The target is a NUDIX family hydrolase from Lachnospiraceae. Its binding site combines an aromatic patch, formed by strands and a loop, with a cluster of glutamates on nearby helices.

Target sequence: MKEVYNNGFYQVFDEKGRIRIESVNGGTVVVPVTAEGKYIVLKIYRPNLQKIMLEFPRGFLEPGEEPEAGARRELMEEIAGTGDEFISLGTATLDSGISGTANHFFLCRNASCDVTRLQEEEGIKELLFLGEEEMKAYIRGGEIMDSFTIVGFAKALVFTEDQLQY

Starting minibinder, 78 residues: MSEAERRDQRIRELLTRAERLVEERDALAEAGRLTPEEAAEYAAQLLPALSQAGALIKESKLADVLKQWRKFGRRNFN

In silico complex, binder last:
């Protein structure tokens, strides 16, 4: 496997025409749920798509950063957000045909945020607070199409308290 | 100037250059005046700067340098 591209955030490897794309340091996705059971979803402008996307907060890890620490930092940086618990929902790869990067997912319970401190220069336009059935409807209808967000929601849906009792 | 200070100063210079290139490219695109050839020229300048910064950032411990790096990545790649 030969590295043929590295921009400091992503690497591309080529092995006789087989392409593999990996995140240099990996990343985290936060599924923030308020005390009232609402999922916090960003409206974020994506220049590459020239459209507003509905997404859970996420970001790259720093070199050597623990995944939970990165999740807490990303939530604070993007929406001035905090929560009582950050519970690991494990990892996922989003396209196993071209990438093995494991992205770390965290459920943030009793999440709060500060809508007056959104990172508008980062493209974040506003927040949605969606109940579970609204999340399902938005995914069904195609309003939520971001894979990190769909996977995070699915992981949160199948999470049970019994998984934490070991 | 120490080796660590020289490294961090170089990272700032590379990121500031990358930020300027992205701003120029995006301004042309928003105005409908970015040709495919110009886009390729911006990409050719961006990659070496980012590749060098990415190699150097692994050793940086300065909060402001790390924050500039993360902000660039979040805005442009994530």
């Amino acid at each position: 496997m030969k590295e043929v591209y590295n921009n400091g955030f992503y690497q591309v490897f080529d092995e006789k025409g087989r392409i593999r794309i990996e995140s240099v340091n990996g990343g985290t996705v936060v599924v923030p749920v308020t005390a009232e059971g609402k999922y916090i979803v960003l409206k974020i402008y994506r220049p590459n798509l020239q459209k507003i996307m509905l997404e859970f907060p996420r970001g790259f890890l720093e070199p050597g950063e623990e995944p939970e620490a990165g999740a807490r930092r990303e939530l604070m940086e993007e929406i001035a957000g905090t929560g009582d618990e950050f519970i690991s929902l494990g990892t996922a790869t989003l396209d196993s045909g071209i990438s093995g990067t494991a992205n770390h997912f965290f459920l943030c319970r009793n999440a709060s945020c500060d809508v007056t401190r959104l990172q508008e220069e980062e493209g974040i336009k506003e927040l949605l607070f969606l109940g579970e059935e609204e999340m399902k409807a938005y995914i069904r209808g195609g309003e939520i199409m971001d894979s990190f967000t769909i996977v995070g929601f699915a992981k949160a849906l199948v999470f049970t308290e019994d998984q934490l009792q070991y | 100037m120490s080796e660590a200070e020289r490294r961090d100063q170089r990272i700032r210079e590379l990121l500031t250059r990358a930020e300027r290139l992205v701003e120029e490219r995006d301004a042309l695109a928003e105005a409908g005046r970015l040709t495919p050839e110009e886009a390729a020229e911006y990409a050719a300048q961006l990659l070496p700067a980012l590749s060098q910064a990415g190699a150097l950032i692994k050793e940086s411990k300065l909060a402001d340098v790390l924050k500039q790096w993360r902000k660039f990545g979040r805005r442009n790649f994530n």

The binder's second helix lies against target Tyr5, Asn6 and Asn7, while its third helix and tail reach the aromatic patch and the glutamates. None of these binders has been made or tested, so all structures and binding outcomes are predictions. Each mutant is built on and compared with the best design so far, called the reference.

## Mutant 1

Binder Leu66 rests against target Glu62. Does changing leucine 66 to arginine undermine the starting design's predicted binding?

No, it builds on it, and this mutant becomes the reference. Arg66 forms a salt bridge with Glu62, whose carboxylate probably suits a positive neighbour better than a hydrocarbon one.

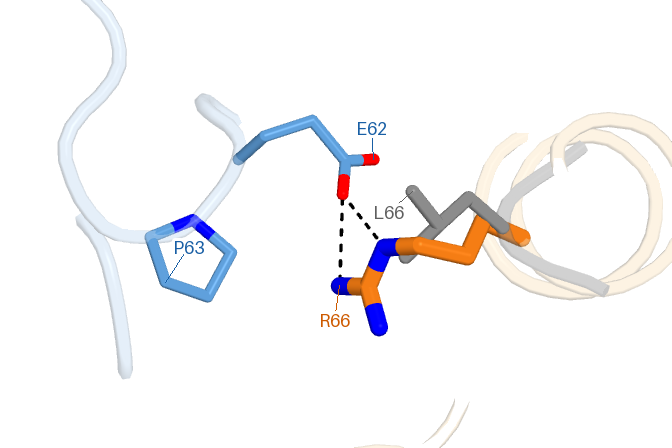
Leucine 66 (gray) to arginine (orange), with target Glu62 and Pro63 in blue. Only one of the repeated predictions is pictured each time, with dashes for its possible hydrogen bonds; the text follows the consensus of the predictions, so the two can differ.

## Mutant 2

Binder Leu50 lies against target Asn7. Is changing leucine 50 to alanine expected to keep, gain or lose binding?

It is likely to lose binding, so Leu50 stays. Alanine still touches Asn7, but binder Ser51 loses its hydrogen bond to the target Asn6 backbone. A methyl group may give up contact surface while offering nothing polar in return.

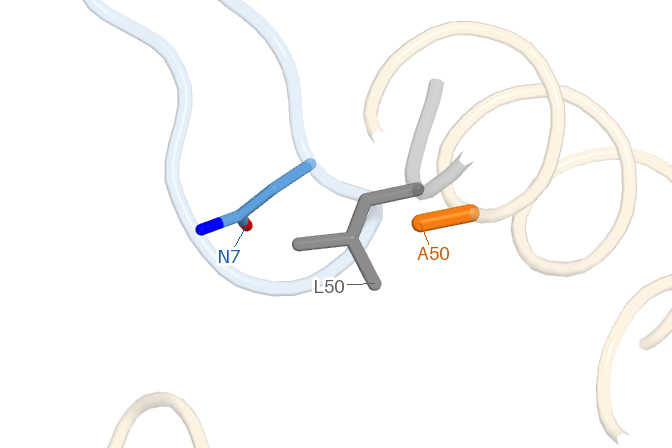
Leucine 50 to alanine, beside target Asn7.

## Mutant 3

Binder Leu50 meets target Asn7, and binder Phe77 contacts target Phe9, Tyr10 and Phe60. Does changing leucine 50 to serine and phenylalanine 77 to alanine worsen predicted binding?

No, it is about equivalent, and the reference stands. Ser50 only grazes Asn7, and Ala77 keeps just Phe9. The binder shifts, bringing its Arg25, Ala29 and Leu34 against target Tyr45, which may offset the losses.

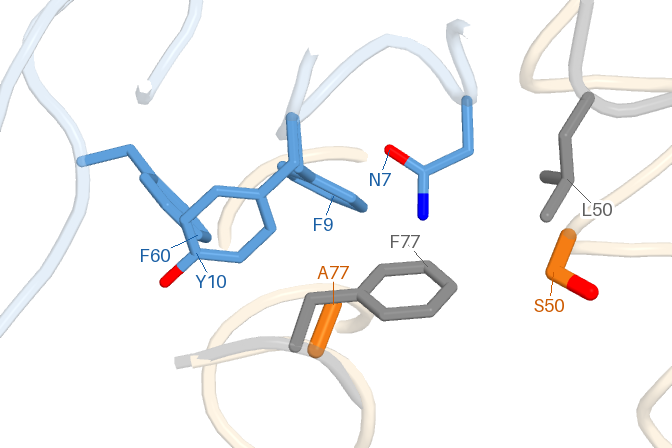
Phenylalanine 77 to alanine and leucine 50 to serine, with target Asn7, Phe9, Tyr10 and Phe60.

## Mutant 4

Binder Arg66 pairs with target Glu62, while binder Lys67 brushes target Glu77. Does changing arginine 66 to glutamate and lysine 67 to isoleucine undermine predicted binding?

Yes, severely, and neither change is kept. The binder can no longer be placed reliably. Removing positive charges and putting a carboxylate beside Glu62 plausibly causes repulsion, though the two effects cannot be separated.

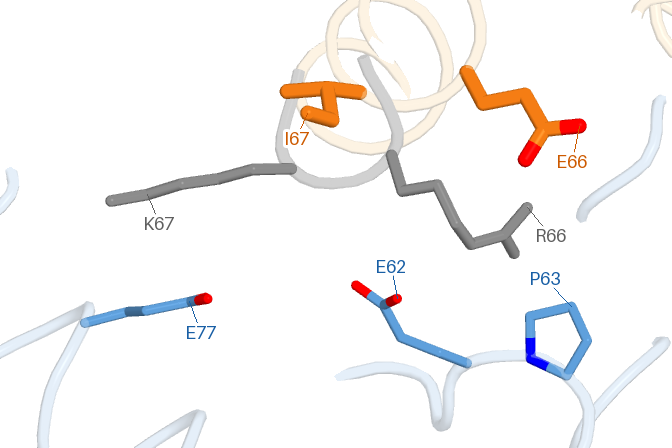
Arginine 66 to glutamate and lysine 67 to isoleucine, with target Glu62, Pro63 and Glu77.

## Mutant 5

Binder Glu30 touches and hydrogen-bonds to target Tyr45. Should we expect changing glutamate 30 to arginine to keep, gain or lose binding?

It is likely to keep it, and the reference is unchanged. Arg30 hardly reaches Tyr45, which suggests that the original hydrogen bond contributes little.

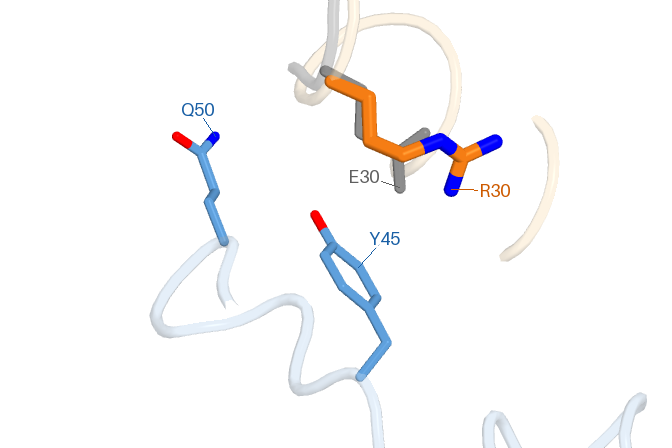
Glutamate 30 to arginine, near target Tyr45 and Gln50.

## Mutant 6

Binder Lys67 grazes target Glu77, and binder Arg70 bridges target Glu62 and Glu77. Binder Arg75 contacts target Tyr45, Pro47 and Glu122, while binder Asn78 meets target Arg46 and Arg58 through Phe60. Is predicted binding worse after changing lysine 67 to glutamine, arginine 70 to histidine, arginine 75 to valine and asparagine 78 to aspartate?

Yes, far worse, and all four are discarded. No dependable bound arrangement emerges. Each change makes the binder more negative, which probably suits this acidic site poorly, but none can be blamed alone.

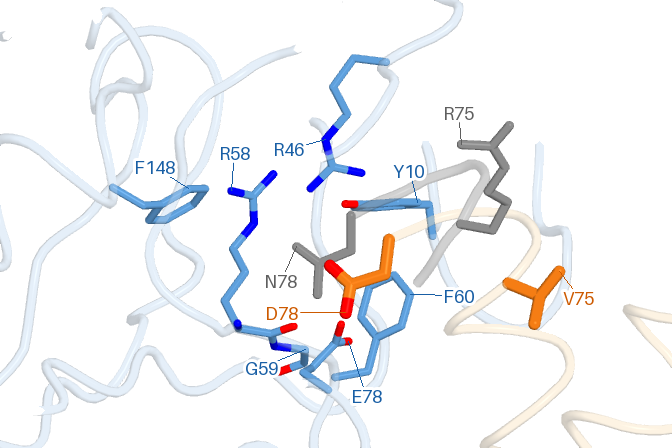
Asparagine 78 to aspartate and arginine 75 to valine, with target residues including Arg46, Arg58, Phe60 and Glu78.

## Mutant 7

Binder Glu3 and Thr16 have no lasting target contacts, whereas binder Glu30 and Ser51 hydrogen-bond to target Tyr45 and the Asn6 backbone, respectively. Does changing glutamate 3 to serine, threonine 16 to glutamate, glutamate 30 to lysine and serine 51 to leucine undermine the reference?

Yes, predicted binding falls, so the reference stays. Ser3 and Glu16 remain disengaged, Lys30 skims target Gln50, and Leu51 touches Asn6 without the hydrogen bond. Since position 30 tolerates arginine, losing the Ser51 hydroxyl is a plausible but unproven cause.

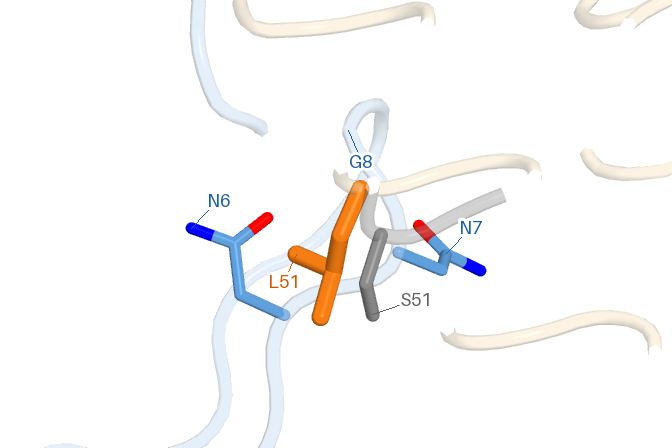
Serine 51 to leucine, beside target Asn6, Asn7 and Gly8.

## Mutant 8

Binder Arg75 hydrogen-bonds to the backbones of target Tyr45 and Glu122 and leans on target Pro47. Is changing arginine 75 to lysine expected to keep, gain or lose binding?

Binding is likely to hold, and the reference retains arginine. Lys75 touches only Glu122, while the binder Asn78 backbone gains a hydrogen bond to target Arg58. Positive charge may matter more here than arginine's particular bonds.

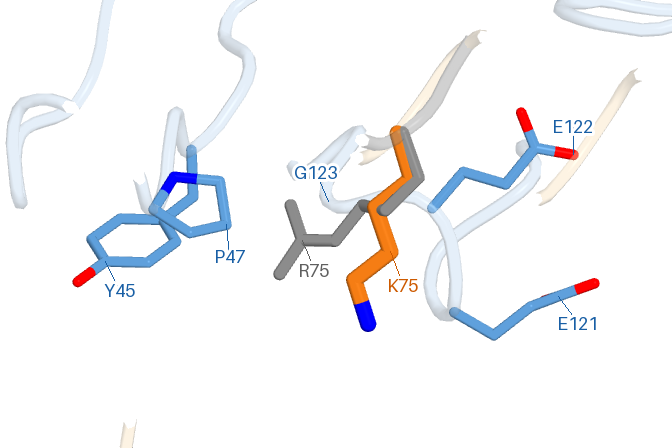
Arginine 75 to lysine, with target Tyr45, Pro47 and Glu121 through Gly123.

## Mutant 9

Binder Arg74 forms salt bridges with target Glu74, Glu77 and Glu122. Is the arginine 74 to histidine mutant predicted to bind worse than the reference?

Yes, it is worse, so Arg74 stays. Histidine hydrogen-bonds to target Glu74, Glu78, Glu122 and the Arg58 backbone, but makes no salt bridges. A shorter, mostly neutral side chain probably balances this concentrated negative charge less well.

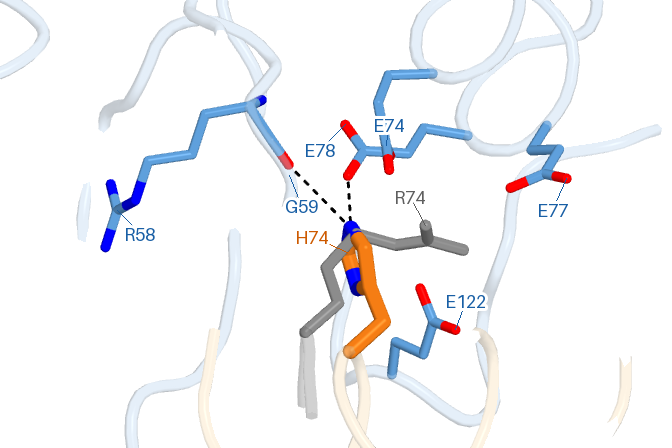
Arginine 74 to histidine, among target Arg58, Glu74, Glu77, Glu78 and Glu122.

## Mutant 10

Binder Leu50 touches target Asn7, and binder Asn78 lies along target Arg58, Gly59 and Phe60, hydrogen-bonding to Arg58. Does changing leucine 50 to threonine and asparagine 78 to phenylalanine undermine predicted binding?

No, it improves it, and both changes enter the reference. Thr50 hydrogen-bonds to the Asn7 backbone. Phe78 keeps asparagine's neighbours and also reaches target Gly27 and Phe148, while its backbone bonds to target Arg46 and Arg58. The new hydroxyl, the ring's fuller packing or both could explain the gain.

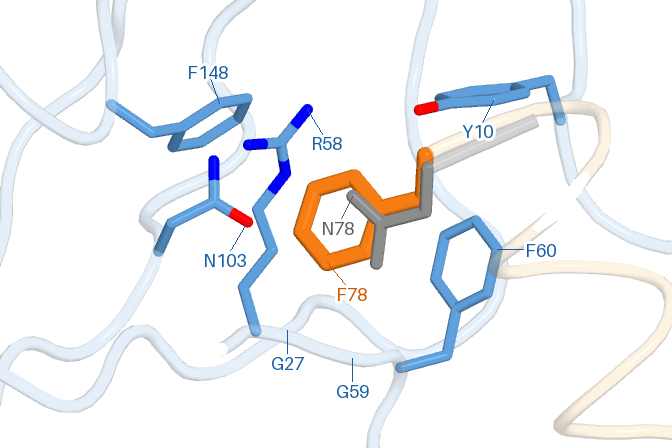
Asparagine 78 to phenylalanine, with target residues including Gly27, Arg58, Phe60 and Phe148.

## Mutant 11

Binder Arg70 pairs with target Glu62 and Glu77, and binder Phe77 sits against target Phe9, Tyr10 and Phe60. Would changing arginine 70 to tryptophan and phenylalanine 77 to threonine keep, gain or lose binding?

A large loss is predicted, and both are dropped. The model finds no trustworthy placement. Because mutant 3 tolerates alanine at 77, suspicion falls more on trading Arg70's charge for a bulky ring, although threonine may also contribute.

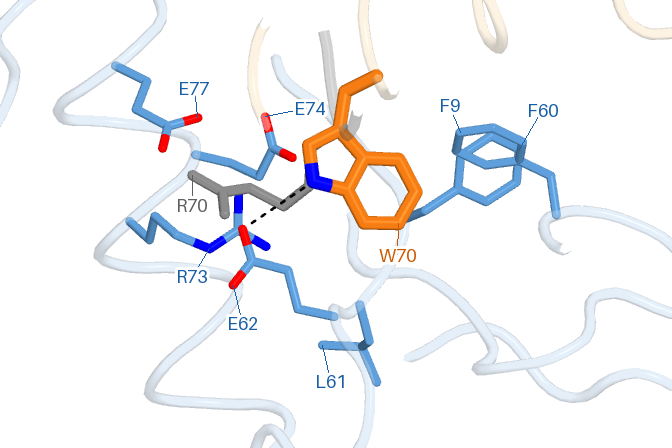
Arginine 70 to tryptophan, with target residues including Glu62, Arg73, Glu74 and Glu77.

## Mutant 12

Binder Glu30 bonds to target Tyr45, binder Gly73 lightly touches target Phe9 and Phe60, and binder Phe77 and Phe78 cover the aromatic patch. Is predicted binding worse after changing glutamate 30 to lysine, glycine 73 to glutamate, phenylalanine 77 to histidine and phenylalanine 78 to tyrosine?

Yes, much worse, so none is carried forward. The complex is too uncertain for its contacts to explain why. Glu73 might crowd the target's rings, and the more polar aromatics might resist burial.

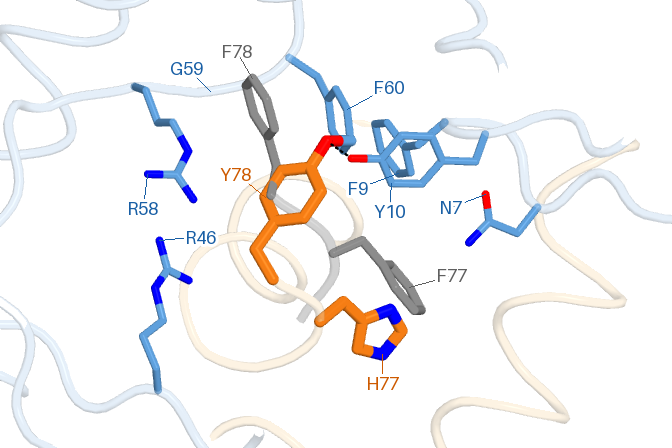
Phenylalanine 78 to tyrosine and phenylalanine 77 to histidine, with target residues including Phe9, Tyr10, Arg58 and Phe60.

## Mutant 13

Binder Ala40 has no steady partner, while binder Thr50 bonds to target Asn7 and binder Arg66 to target Glu62. Binder Lys71 engages target Gln119, Glu121 and Glu122. Does changing alanine 40 to glutamate, threonine 50 to leucine, arginine 66 to leucine and lysine 71 to arginine undermine the reference?

Yes, modelled binding weakens, and the reference holds. Glu40 makes no lasting contact. The leucines still touch Asn7 and Glu62, and Arg71 touches Glu121 and Glu122, but the polar bonds at these positions disappear. Mutant 1 suggests that losing Arg66 is part of the reason.

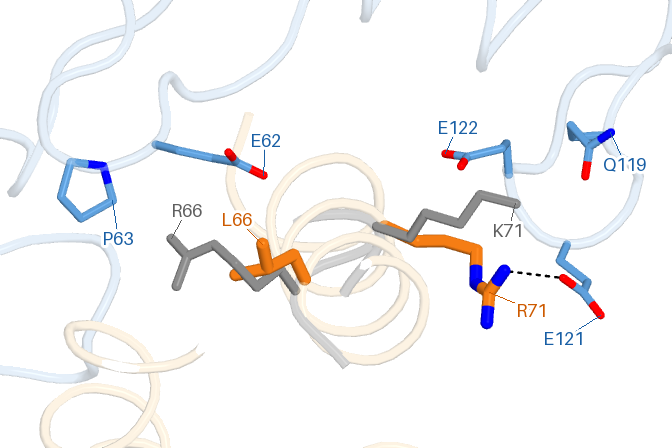
Lysine 71 to arginine and arginine 66 to leucine, with target Glu62, Pro63, Gln119, Glu121 and Glu122.

## Mutant 14

Binder Thr35, Ala49 and Glu59 make no persistent target contacts, whereas binder Lys71 forms salt bridges with target Glu121 and Glu122. Should changing threonine 35 to serine, alanine 49 to valine, glutamate 59 to aspartate and lysine 71 to serine keep, gain or lose binding?

It is likely to gain binding, and all four join the reference. Ser71 hydrogen-bonds to Glu122, and the other three remain without steady partners. Binder Arg75 trades its backbone partner, target Tyr45, for Glu121, and binder Phe78 reaches target Asn103. A smaller residue at 71 may let the helix settle differently, but the contacts do not clearly explain the gain.

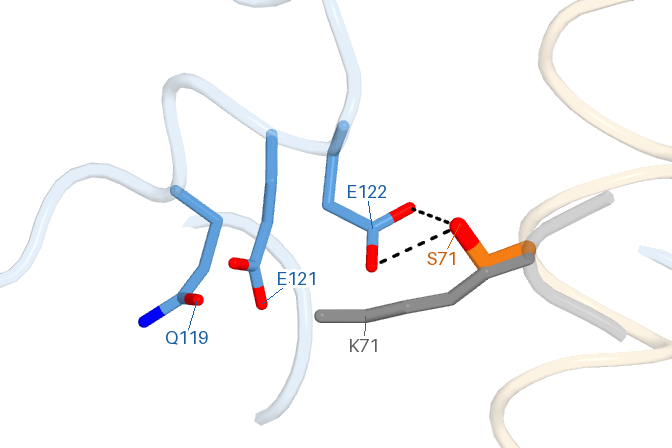
Lysine 71 to serine, beside target Gln119, Glu121 and Glu122.

## Mutant 15

Binder Thr50 hydrogen-bonds to the target Asn7 backbone, and binder Arg66 pairs with target Glu62. Does changing threonine 50 to leucine and arginine 66 to leucine give worse predicted binding than the reference?

Yes, it is worse, and neither is kept. The leucines touch the same partners but can form neither the hydrogen bond nor the salt bridge. As in mutant 13, contact alone seems a poor substitute for polar pairing.

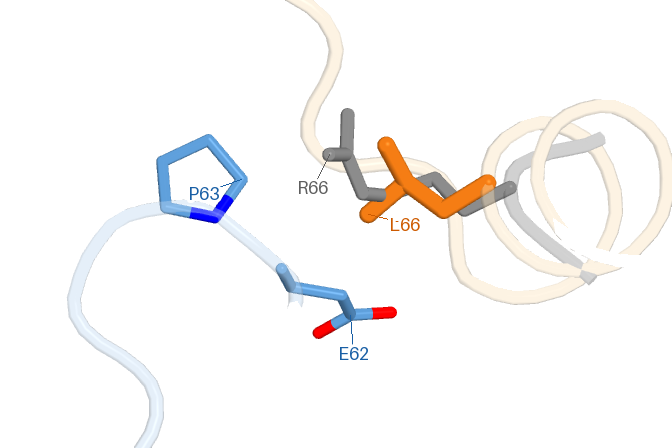
Arginine 66 to leucine, beside target Glu62 and Pro63.

## What this target wants

The best design is mutant 14, predicted to bind far better than the start. It carries the changes from mutants 1, 10 and 14.

Final sequence: MSEAERRDQRIRELLTRAERLVEERDALAEAGRLSPEEAAEYAAQLLPVTSQAGALIKDSKLADVRKQWRSFGRRNFF

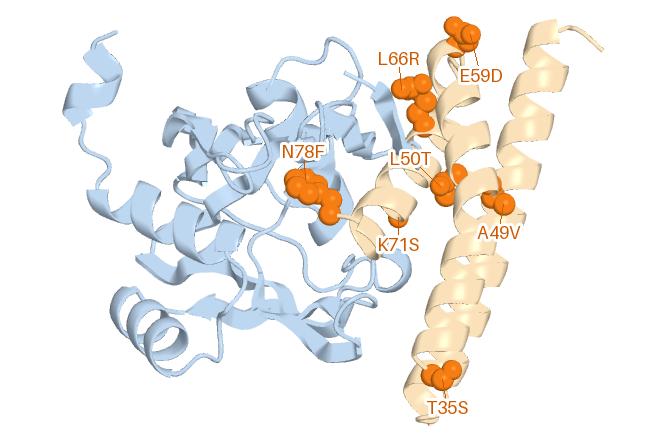
The final complex, with the target pale blue, the binder pale orange and side chains that differ from the start as orange spheres.

The predictions favor a positively charged third helix facing the target's glutamates. Single changes support arginine at binder positions 66 and 74, while support for Arg70 comes from combined changes. Charge is not needed everywhere, since the best design has serine at 71, and position 75 accepts either arginine or lysine.

At the aromatic patch, the favored design sets binder Trp69, Phe72 and Phe77 against target Phe9, and binder Phe78 against target Phe60 and Phe148, although the ring at 77 is dispensable in one shifted pose. On the second helix, it uses small hydroxyl side chains, Thr50 and Ser51, to bond to the target backbone at Asn7 and Asn6.

The predictions disfavor alanine at binder position 50, leucine at 66 and histidine at 74. The largest predicted losses come with combined changes that make the third helix and tail more negative, whether by removing arginines or by adding acids.